The binder covers a helical patch of charged and nonpolar side chains on an ANR family transcriptional regulator from Pasteurellaceae. It is a nanobody that meets this surface with its CDR3 loop.

The target, possibly one domain of the full protein: MDEKEQKHKEVAEKAAETERNGDYEKAARYWTKASLLTAKSAEFNWCNARSQFCQRMATRPFTGASK

The starting nanobody: QVQLVESGGGLVQAGDSLRLSCAASGRTFSDYNMGWFRQALGKEREFVAVISSSGGSTYYTDSVKGRFTISRDNAKNTVYLQMNSLKPEDTAVYYCARDVMRNGPPNVDDDLYAYWGQGTQVTVSS

Folding the sequences together gives this model.
Amino acid sequence: MDEKEQKHKEVAEKAAETERNGDYEKAARYWTKASLLTAKSAEFNWCNARSQFCQRMATRPFTGASK
Amino acid sequence: QVQLVESGGGLVQAGDSLRLSCAASGRTFSDYNMGWFRQALGKEREFVAVISSSGGSTYYTDSVKGRFTISRDNAKNTVYLQMNSLKPEDTAVYYCARDVMRNGPPNVDDDLYAYWGQGTQVTVSS
């Protein structure tokens, strides 16, 4: 079993949970961490897209969109 | 990709000084907070120091305050850790880390860093 891919799954789950909790600064950091733990390009691209989204959310003023 | 390369480690005696350097790749180094962490044999990696992207703010773990100084040279894409009055308890592999967030708040939790160097060994004999 690929230990790196197992760690990737764990970190991505933590990133998703953190994002659901609205802590976008931490979620962005976890998503980038997850992206570096996989050799699969689809997962790499997905994690980086989520990181970029979370980074944008962390810098936006509240607009009510996240109710 | 971000690459971080630490240097300056070695074997020294208690009371000695060492300066660690961490060379970072890329042209946006000055946008990011940088940190130093360490891991002693058989222990979890722990926070040592962090410096803000501008260099205007620094934070240290209590056991190194007054002995260690973190600094950065944004023109050289390099962060430093000046370690004075070294103790055997400072023996560890020292890692440089870079934040993900541009101009984000400094953070001391190693779990939140994605970009790491390979580490440099510091051994302090009594």
């Amino acid at each position: 079993m690929d230990e790196k891919e197992q760690k990737h799954k764990e970190v991505a789950e933590k990133a998703a949970e953190t994002e659901r909790n609205g802590d976008y600064e931490k979620a962005a950091r976890y998503w980038t961490k997850a992206s570096l733990l996989t050799a699969k390009s689809a997962e790499f691209n997905w994690c980086n897209a989520r990181s970029q989204f979370c980074q944008r959310m962390a810098t936006r003023p509240f607009t009510g969109a996240s109710k | 990709q971000v690459q971080l390369v630490e240097s300056g480690g070695g074997l020294v005696q208690a009371g000695d000084s060492l300066r660690l350097s961490c060379a970072a790749s890329g042209r946006t180094f000055s946008d990011y907070n940088m940190g130093w962490f360490r891991q002693a044999l058989g222990k979890e990696r722990e926070f040592v120091a962090v410096i803000s992207s501008s260099g205007g703010s620094t934070y240290y773990t209590d056991s190194v305050k007054g002995r260690f100084t973190i600094s950065r040279d944004n023109a050289k894409n390099t962060v430093y850790l000046q370690m004075n009055s070294l103790k055997p308890e400072d023996t560890a592999v020292y890692y440089c880390a870079r934040d993900v967030m541009r101009n984000g708040p400094p953070n001391v939790d190693d779990d939140l860093y994605a970009y790491w160097g390979q580490g440099t060994q510091v051994t302090v004999s009594s």

Residues are numbered sequentially along each chain, not by an antibody scheme. Nothing here is measured in a lab: the structures are predicted, and each effect is judged from the computed interface. Every step modifies the current lead, the best design so far.

The binder's Asp99 forms a salt bridge with target Arg29. What does Asp99Gln do?

Computed binding drops sharply, and the nanobody has no reliable placement. Glutamine is neutral, so losing the charge pair is the likely cause.

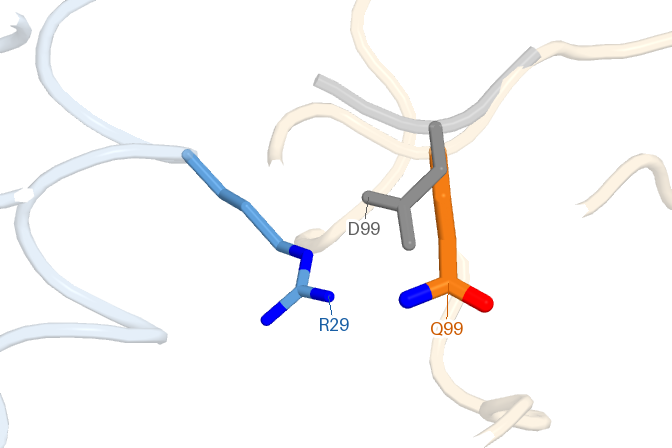
Asp99Gln overlaid on the earlier pose near target Arg29, with the old side chain gray, the new one orange and target residues blue. Each close-up shows one of several predicted models, with close polar atoms joined by dashes; the text goes by what most predictions agree on, which may be fewer bonds.

The binder's Ala114 rests against target Thr32 and Lys33. How does Ala114Thr fare?

It is predicted to bind more weakly, with an uncertain pose. Threonine branches right next to the backbone, which may fit poorly here.

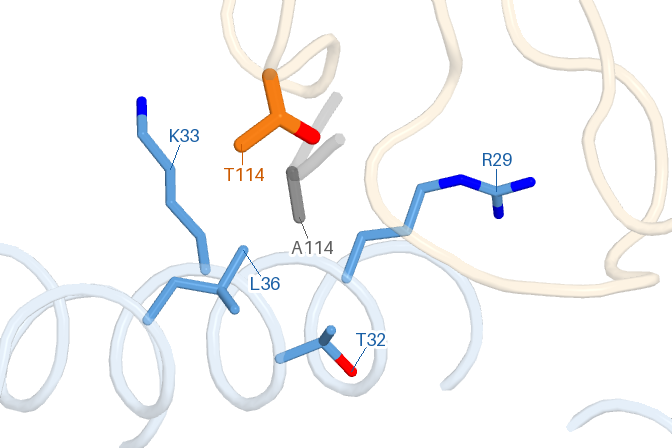
Ala114Thr beside target Thr32, Lys33 and Leu36.

What follows from Val100His, where the binder's valine sits against target Arg29 and Thr32?

Predicted affinity falls steeply, and no dependable pose emerges. A larger, more polar ring probably cannot occupy the valine's space.

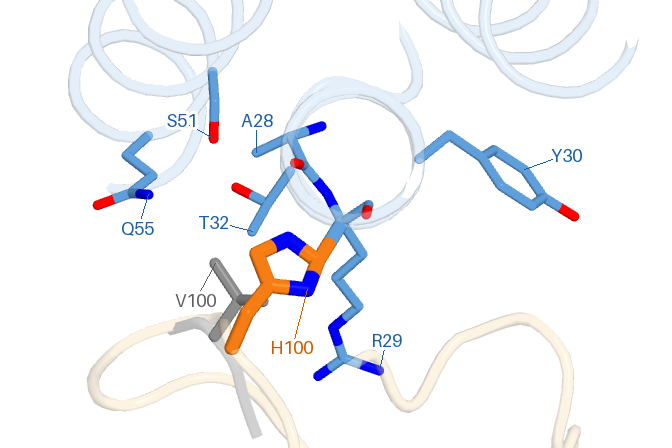
Val100His among target Arg29, Thr32 and Gln55.

The binder's Asp99 pairs with target Arg29, Pro105 touches target Glu25 and makes a backbone hydrogen bond to Arg29, and Asp110 grazes target Lys33. What happens with Asp99Arg/Pro105Ile/Asp110Leu?

The variant is predicted to bind far more weakly and cannot be placed with confidence. Arg99 may repel target Arg29, though the substitutions cannot be judged separately.

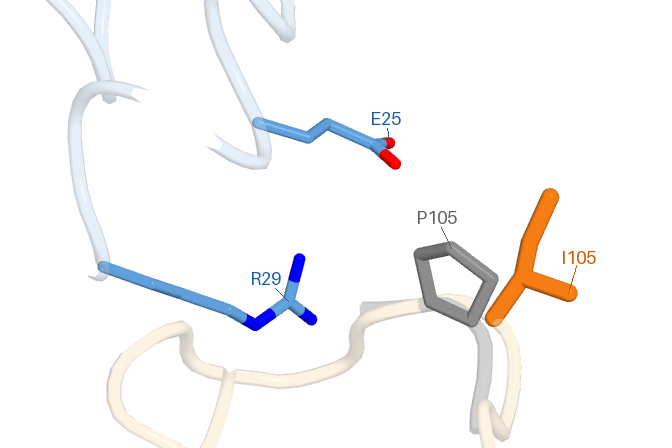
Pro105Ile overlaid on the earlier pose, with target Glu25 and Arg29.

The binder's Gly104 and Pro106 make no lasting contact, while Asp111 hydrogen-bonds to target Tyr30 and holds target Lys33 by a salt bridge and a backbone hydrogen bond. What comes of Gly104Tyr/Pro106Trp/Asp111Glu?

Computed binding goes up, and this becomes the current lead. Tyr104 lies against target Glu25, Arg29 and Gln55 and hydrogen-bonds to the Glu25 backbone, while Trp106 only brushes Arg29. Glu111 packs against Tyr30 and keeps the backbone bond to Lys33, without the salt bridge.

The pose also shifts. The binder's Met101 gains target Ala28 and Thr32, and its Asn107 gains Arg29, while its Pro105, Ala114 and Tyr115 lose some packing. The new tyrosine surface plausibly helps, but this step isolates no single substitution.

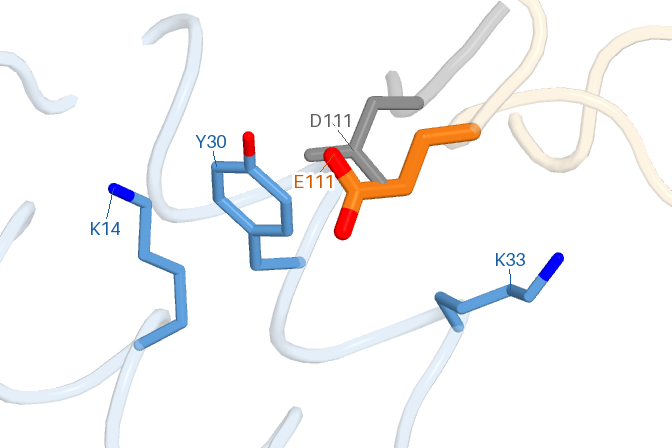
Asp111Glu with target Lys14, Tyr30 and Lys33.

The binder's Tyr104 now spans target Glu25, Arg29 and Gln55. How does Tyr104Asn compare?

Predicted affinity is much lower, and the pose becomes unreliable. Asparagine is probably too small to cover the same surface.

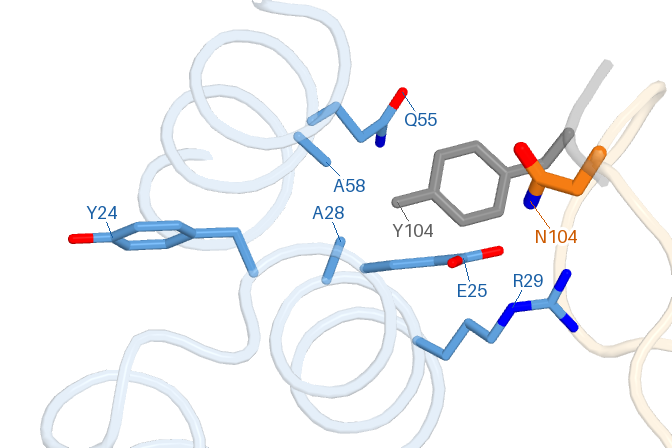
Tyr104Asn near target Glu25, Arg29 and Gln55.

The binder's Asn107 leans on target Arg29. What is the effect of Asn107Trp?

Computed binding goes far down, leaving no trustworthy pose. The bulky indole may crowd the loop where it surrounds the arginine.

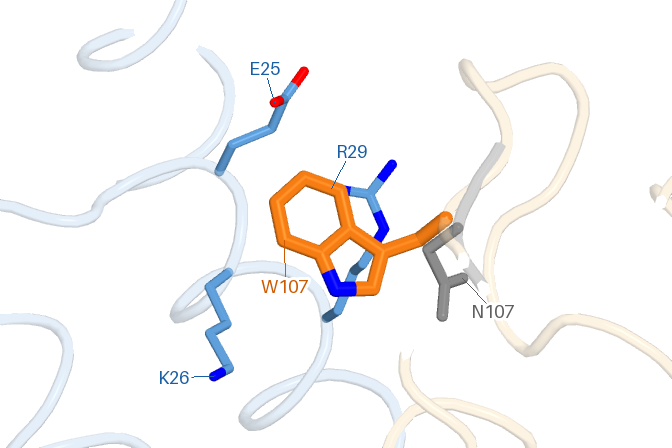
Asn107Trp beside target Glu25, Lys26 and Arg29.

In the current lead, Ala114 only skims target Leu36. What does Ala114Leu bring?

This design is predicted to bind more tightly, so Leu114 is carried forward. It packs against target Lys33, Leu36 and Leu37, probably burying nonpolar surface beyond alanine's reach.

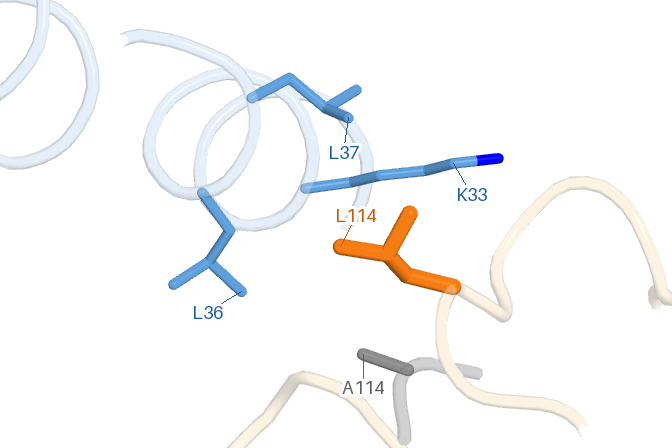
Ala114Leu with target Lys33, Leu36 and Leu37.

The binder's Leu112 nestles among target Lys26, Arg29 and Tyr30. Which way does Leu112Met move the prediction?

Computed binding goes down. Methionine touches the same residues, so the contacts do not explain it, although ordering a more flexible chain may carry a cost.

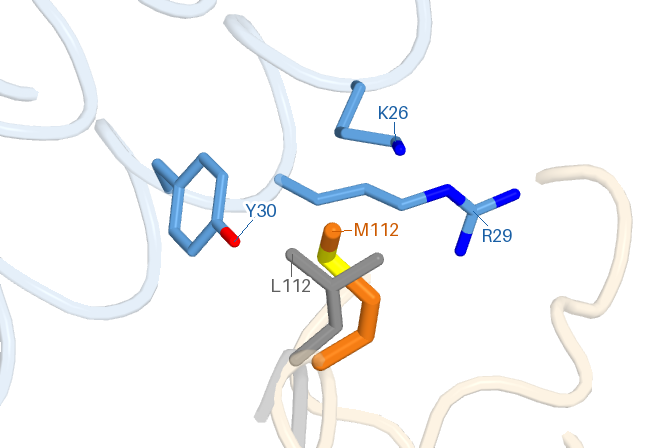
Leu112Met among target Lys26, Arg29 and Tyr30.

What about Tyr104Glu, which replaces the binder's ring lying across target Glu25, Arg29 and Gln55?

A large fall in predicted affinity follows. Glu104 holds no steady contact, and the binder's Asn107 loses its packing on Arg29. Losing the ring probably matters, perhaps compounded by repulsion from Glu25.

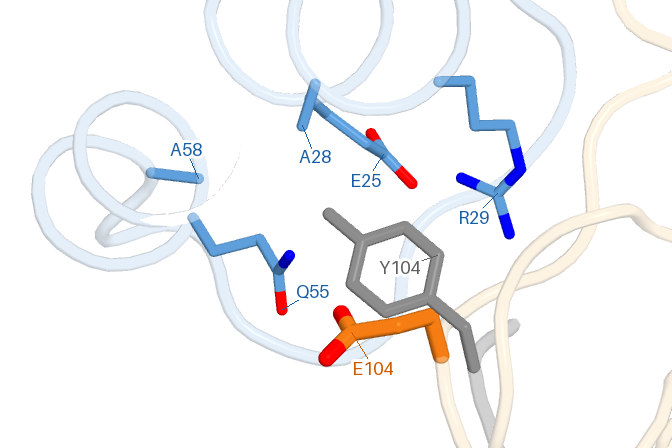
Tyr104Glu near target Glu25, Arg29 and Gln55.

The binder's Leu114 contacts target Lys33, Leu36 and Leu37. How does Leu114Tyr do?

Predicted affinity falls, even though tyrosine keeps those contacts and adds a hydrogen bond to the Leu36 backbone. Leucine's shape may suit the patch better, and an extra hydrogen bond need not be a net gain.

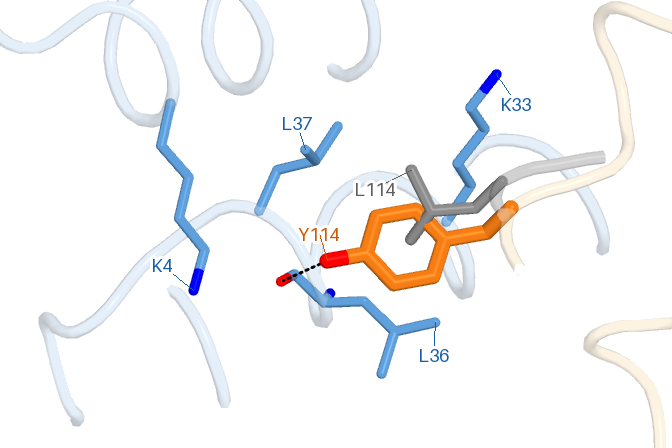
Leu114Tyr beside target Lys33, Leu36 and Leu37.

The binder's Met101 lies among target Ala28, Arg29, Thr32 and Gln55. What results from Met101Leu?

The variant is predicted to bind much more weakly. Leucine keeps the same neighbors, but the binder's Val100 trades target Leu36 for Arg29, and its Tyr104 stops packing against Arg29. A branched side chain may disturb the loop where slender methionine fits.

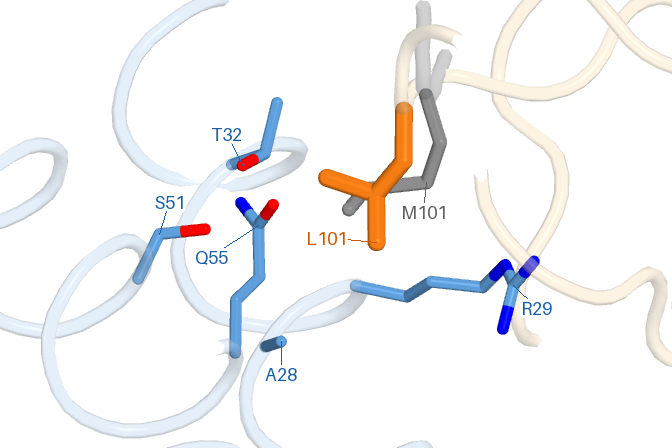
Met101Leu among target Ala28, Arg29, Thr32 and Gln55.

How does Tyr104Leu turn out, with an aliphatic side chain replacing the binder's ring against target Glu25, Arg29 and Gln55?

Computed binding declines steeply. Leucine makes only glancing contact with those residues and with target Ala28 and Ala58. Packing rearranges elsewhere, with the binder's Val100 leaving target Leu36 and its Asn107 leaving Arg29. Hydrophobicity alone seems insufficient, suggesting that the position needs a broad, flat ring.

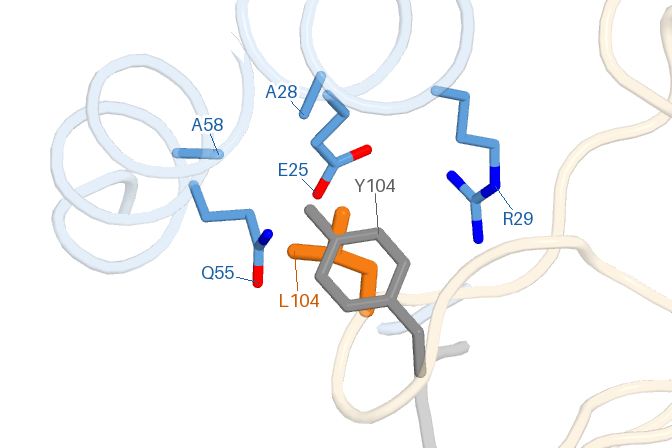
Tyr104Leu with target Glu25, Ala28, Arg29, Gln55 and Ala58.

The current lead's Asn107 rests on target Arg29. What happens with Asn107Thr?

Predicted affinity rises, and Thr107 joins the current lead. It still packs against Arg29, and the binder's Trp106 gains a backbone hydrogen bond to that arginine. A small, branched residue may steady the loop in a suitable shape.

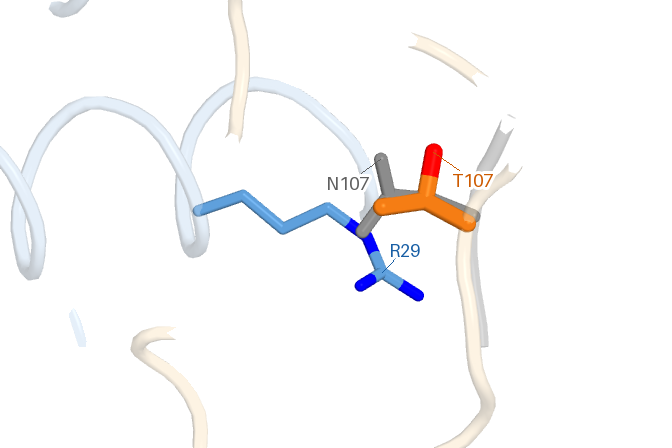
Asn107Thr beside target Arg29.

The binder's Leu114 meets target Lys33, Leu36 and Leu37. What does the isomer swap Leu114Ile do?

Computed binding goes down by a wide margin. Isoleucine keeps both leucines but loses Lys33. The binder also loses a salt bridge from Asp109 to target Lys26 and a backbone hydrogen bond from Tyr113 to Lys33. As with threonine here, branching beside the backbone may distort the loop.

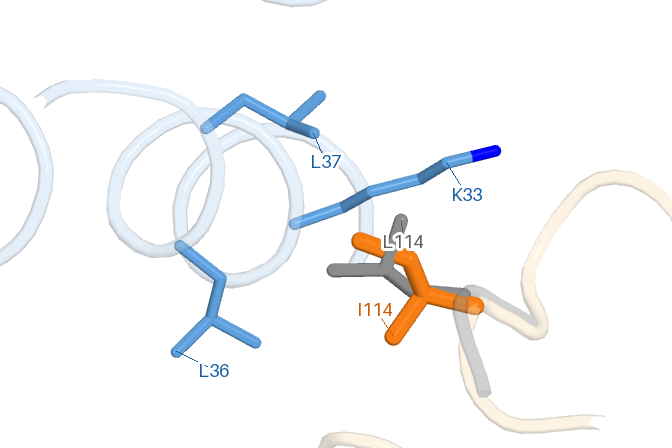
Leu114Ile with target Lys33, Leu36 and Leu37.

The binder's Thr107 sits against target Arg29. How does Thr107Pro compare?

It is predicted to bind far more weakly. Proline still touches Arg29, so the contacts offer no explanation, but its constrained backbone and missing amide hydrogen may not suit the loop.

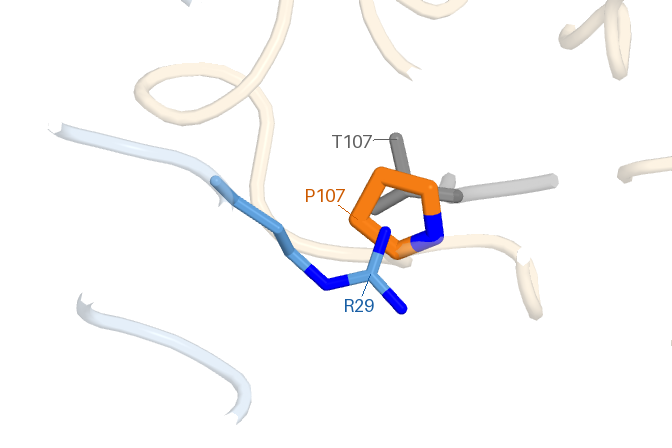
Thr107Pro beside target Arg29.

Tyr59, in the binder's CDR2, has no persistent contact with the target. What follows from Tyr59Phe?

Predicted affinity is essentially unchanged, and the current lead stays. Phenylalanine makes no steady contact either, so the hydroxyl probably matters little to the interface.

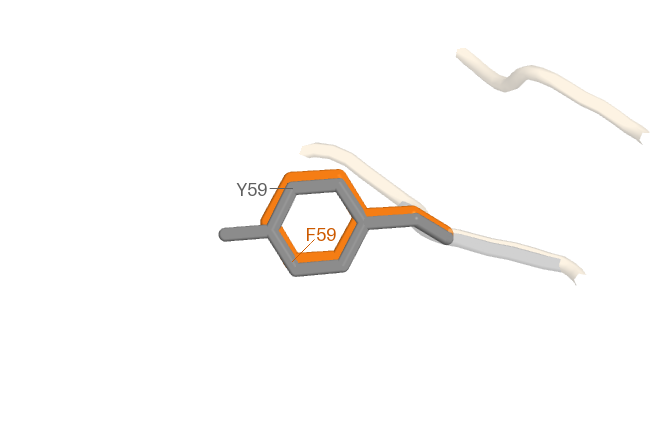
Tyr59Phe, with no target residue near enough to draw.

The binder's Tyr104 covers target Glu25, Arg29 and Gln55, Asp109 pairs with target Lys26, and Tyr113 makes a backbone hydrogen bond to target Lys33. What comes of Tyr104Phe/Asp109Glu/Tyr113Arg?

Computed binding falls sharply, and the nanobody's placement is uncertain. The missing hydroxyl, the longer acid or a new positive charge near Lys33 could each contribute, and this step cannot separate them.

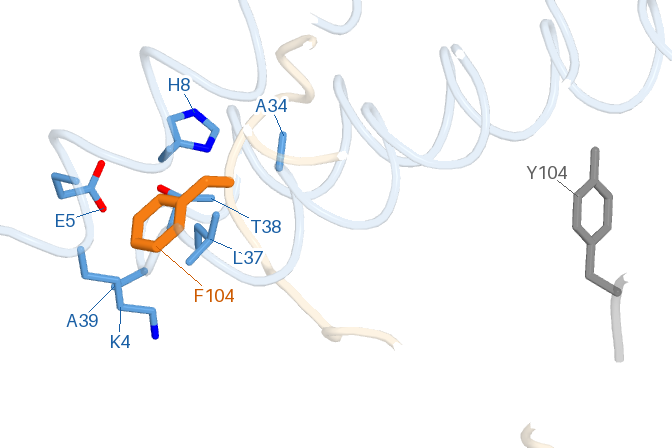
Tyr104Phe overlaid on the earlier pose, with target residues including Lys4, His8 and Leu37.

The best design overall carries Gly104Tyr/Pro106Trp/Asn107Thr/Asp111Glu/Ala114Leu. It is predicted to bind far more tightly than the start, with a confidently modelled interface.

Its sequence: QVQLVESGGGLVQAGDSLRLSCAASGRTFSDYNMGWFRQALGKEREFVAVISSSGGSTYYTDSVKGRFTISRDNAKNTVYLQMNSLKPEDTAVYYCARDVMRNYPWTVDDELYLYWGQGTQVTVSS

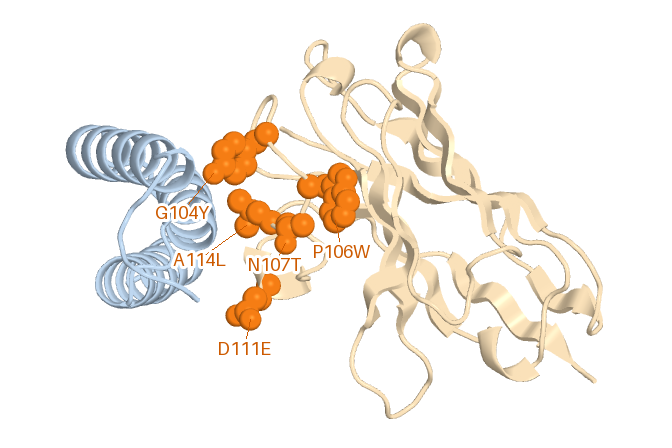
The final complex, with the target pale blue, the binder pale orange and side chains that differ from the start as orange spheres.

The predictions favor a CDR3 that surrounds target Arg29. The binder supplies a negative charge at Asp99, a slender nonpolar chain at Met101, a tyrosine ring at 104 and a compact threonine at 107, with backbone hydrogen bonds from Pro105 and Trp106. Along the helix, they favor the binder's small Val100 against target Thr32 and Leu36, its Leu112 against Lys26, Arg29 and Tyr30, and its Leu114 against Lys33, Leu36 and Leu37. The binder's Asp109, Glu111 and Tyr113 add polar links to target Lys26, Tyr30 and Lys33, though none is tested alone.

In the binder, the predictions disfavor removing the charge at 99, losing the ring at 104, adding bulk at 100, placing tryptophan or proline at 107, and putting tyrosine or a side chain branched next to the backbone at 114. Shape appears to matter as much as hydrophobicity, since even conservative swaps among methionine, leucine and isoleucine at 101, 112 and 114 lower predicted affinity.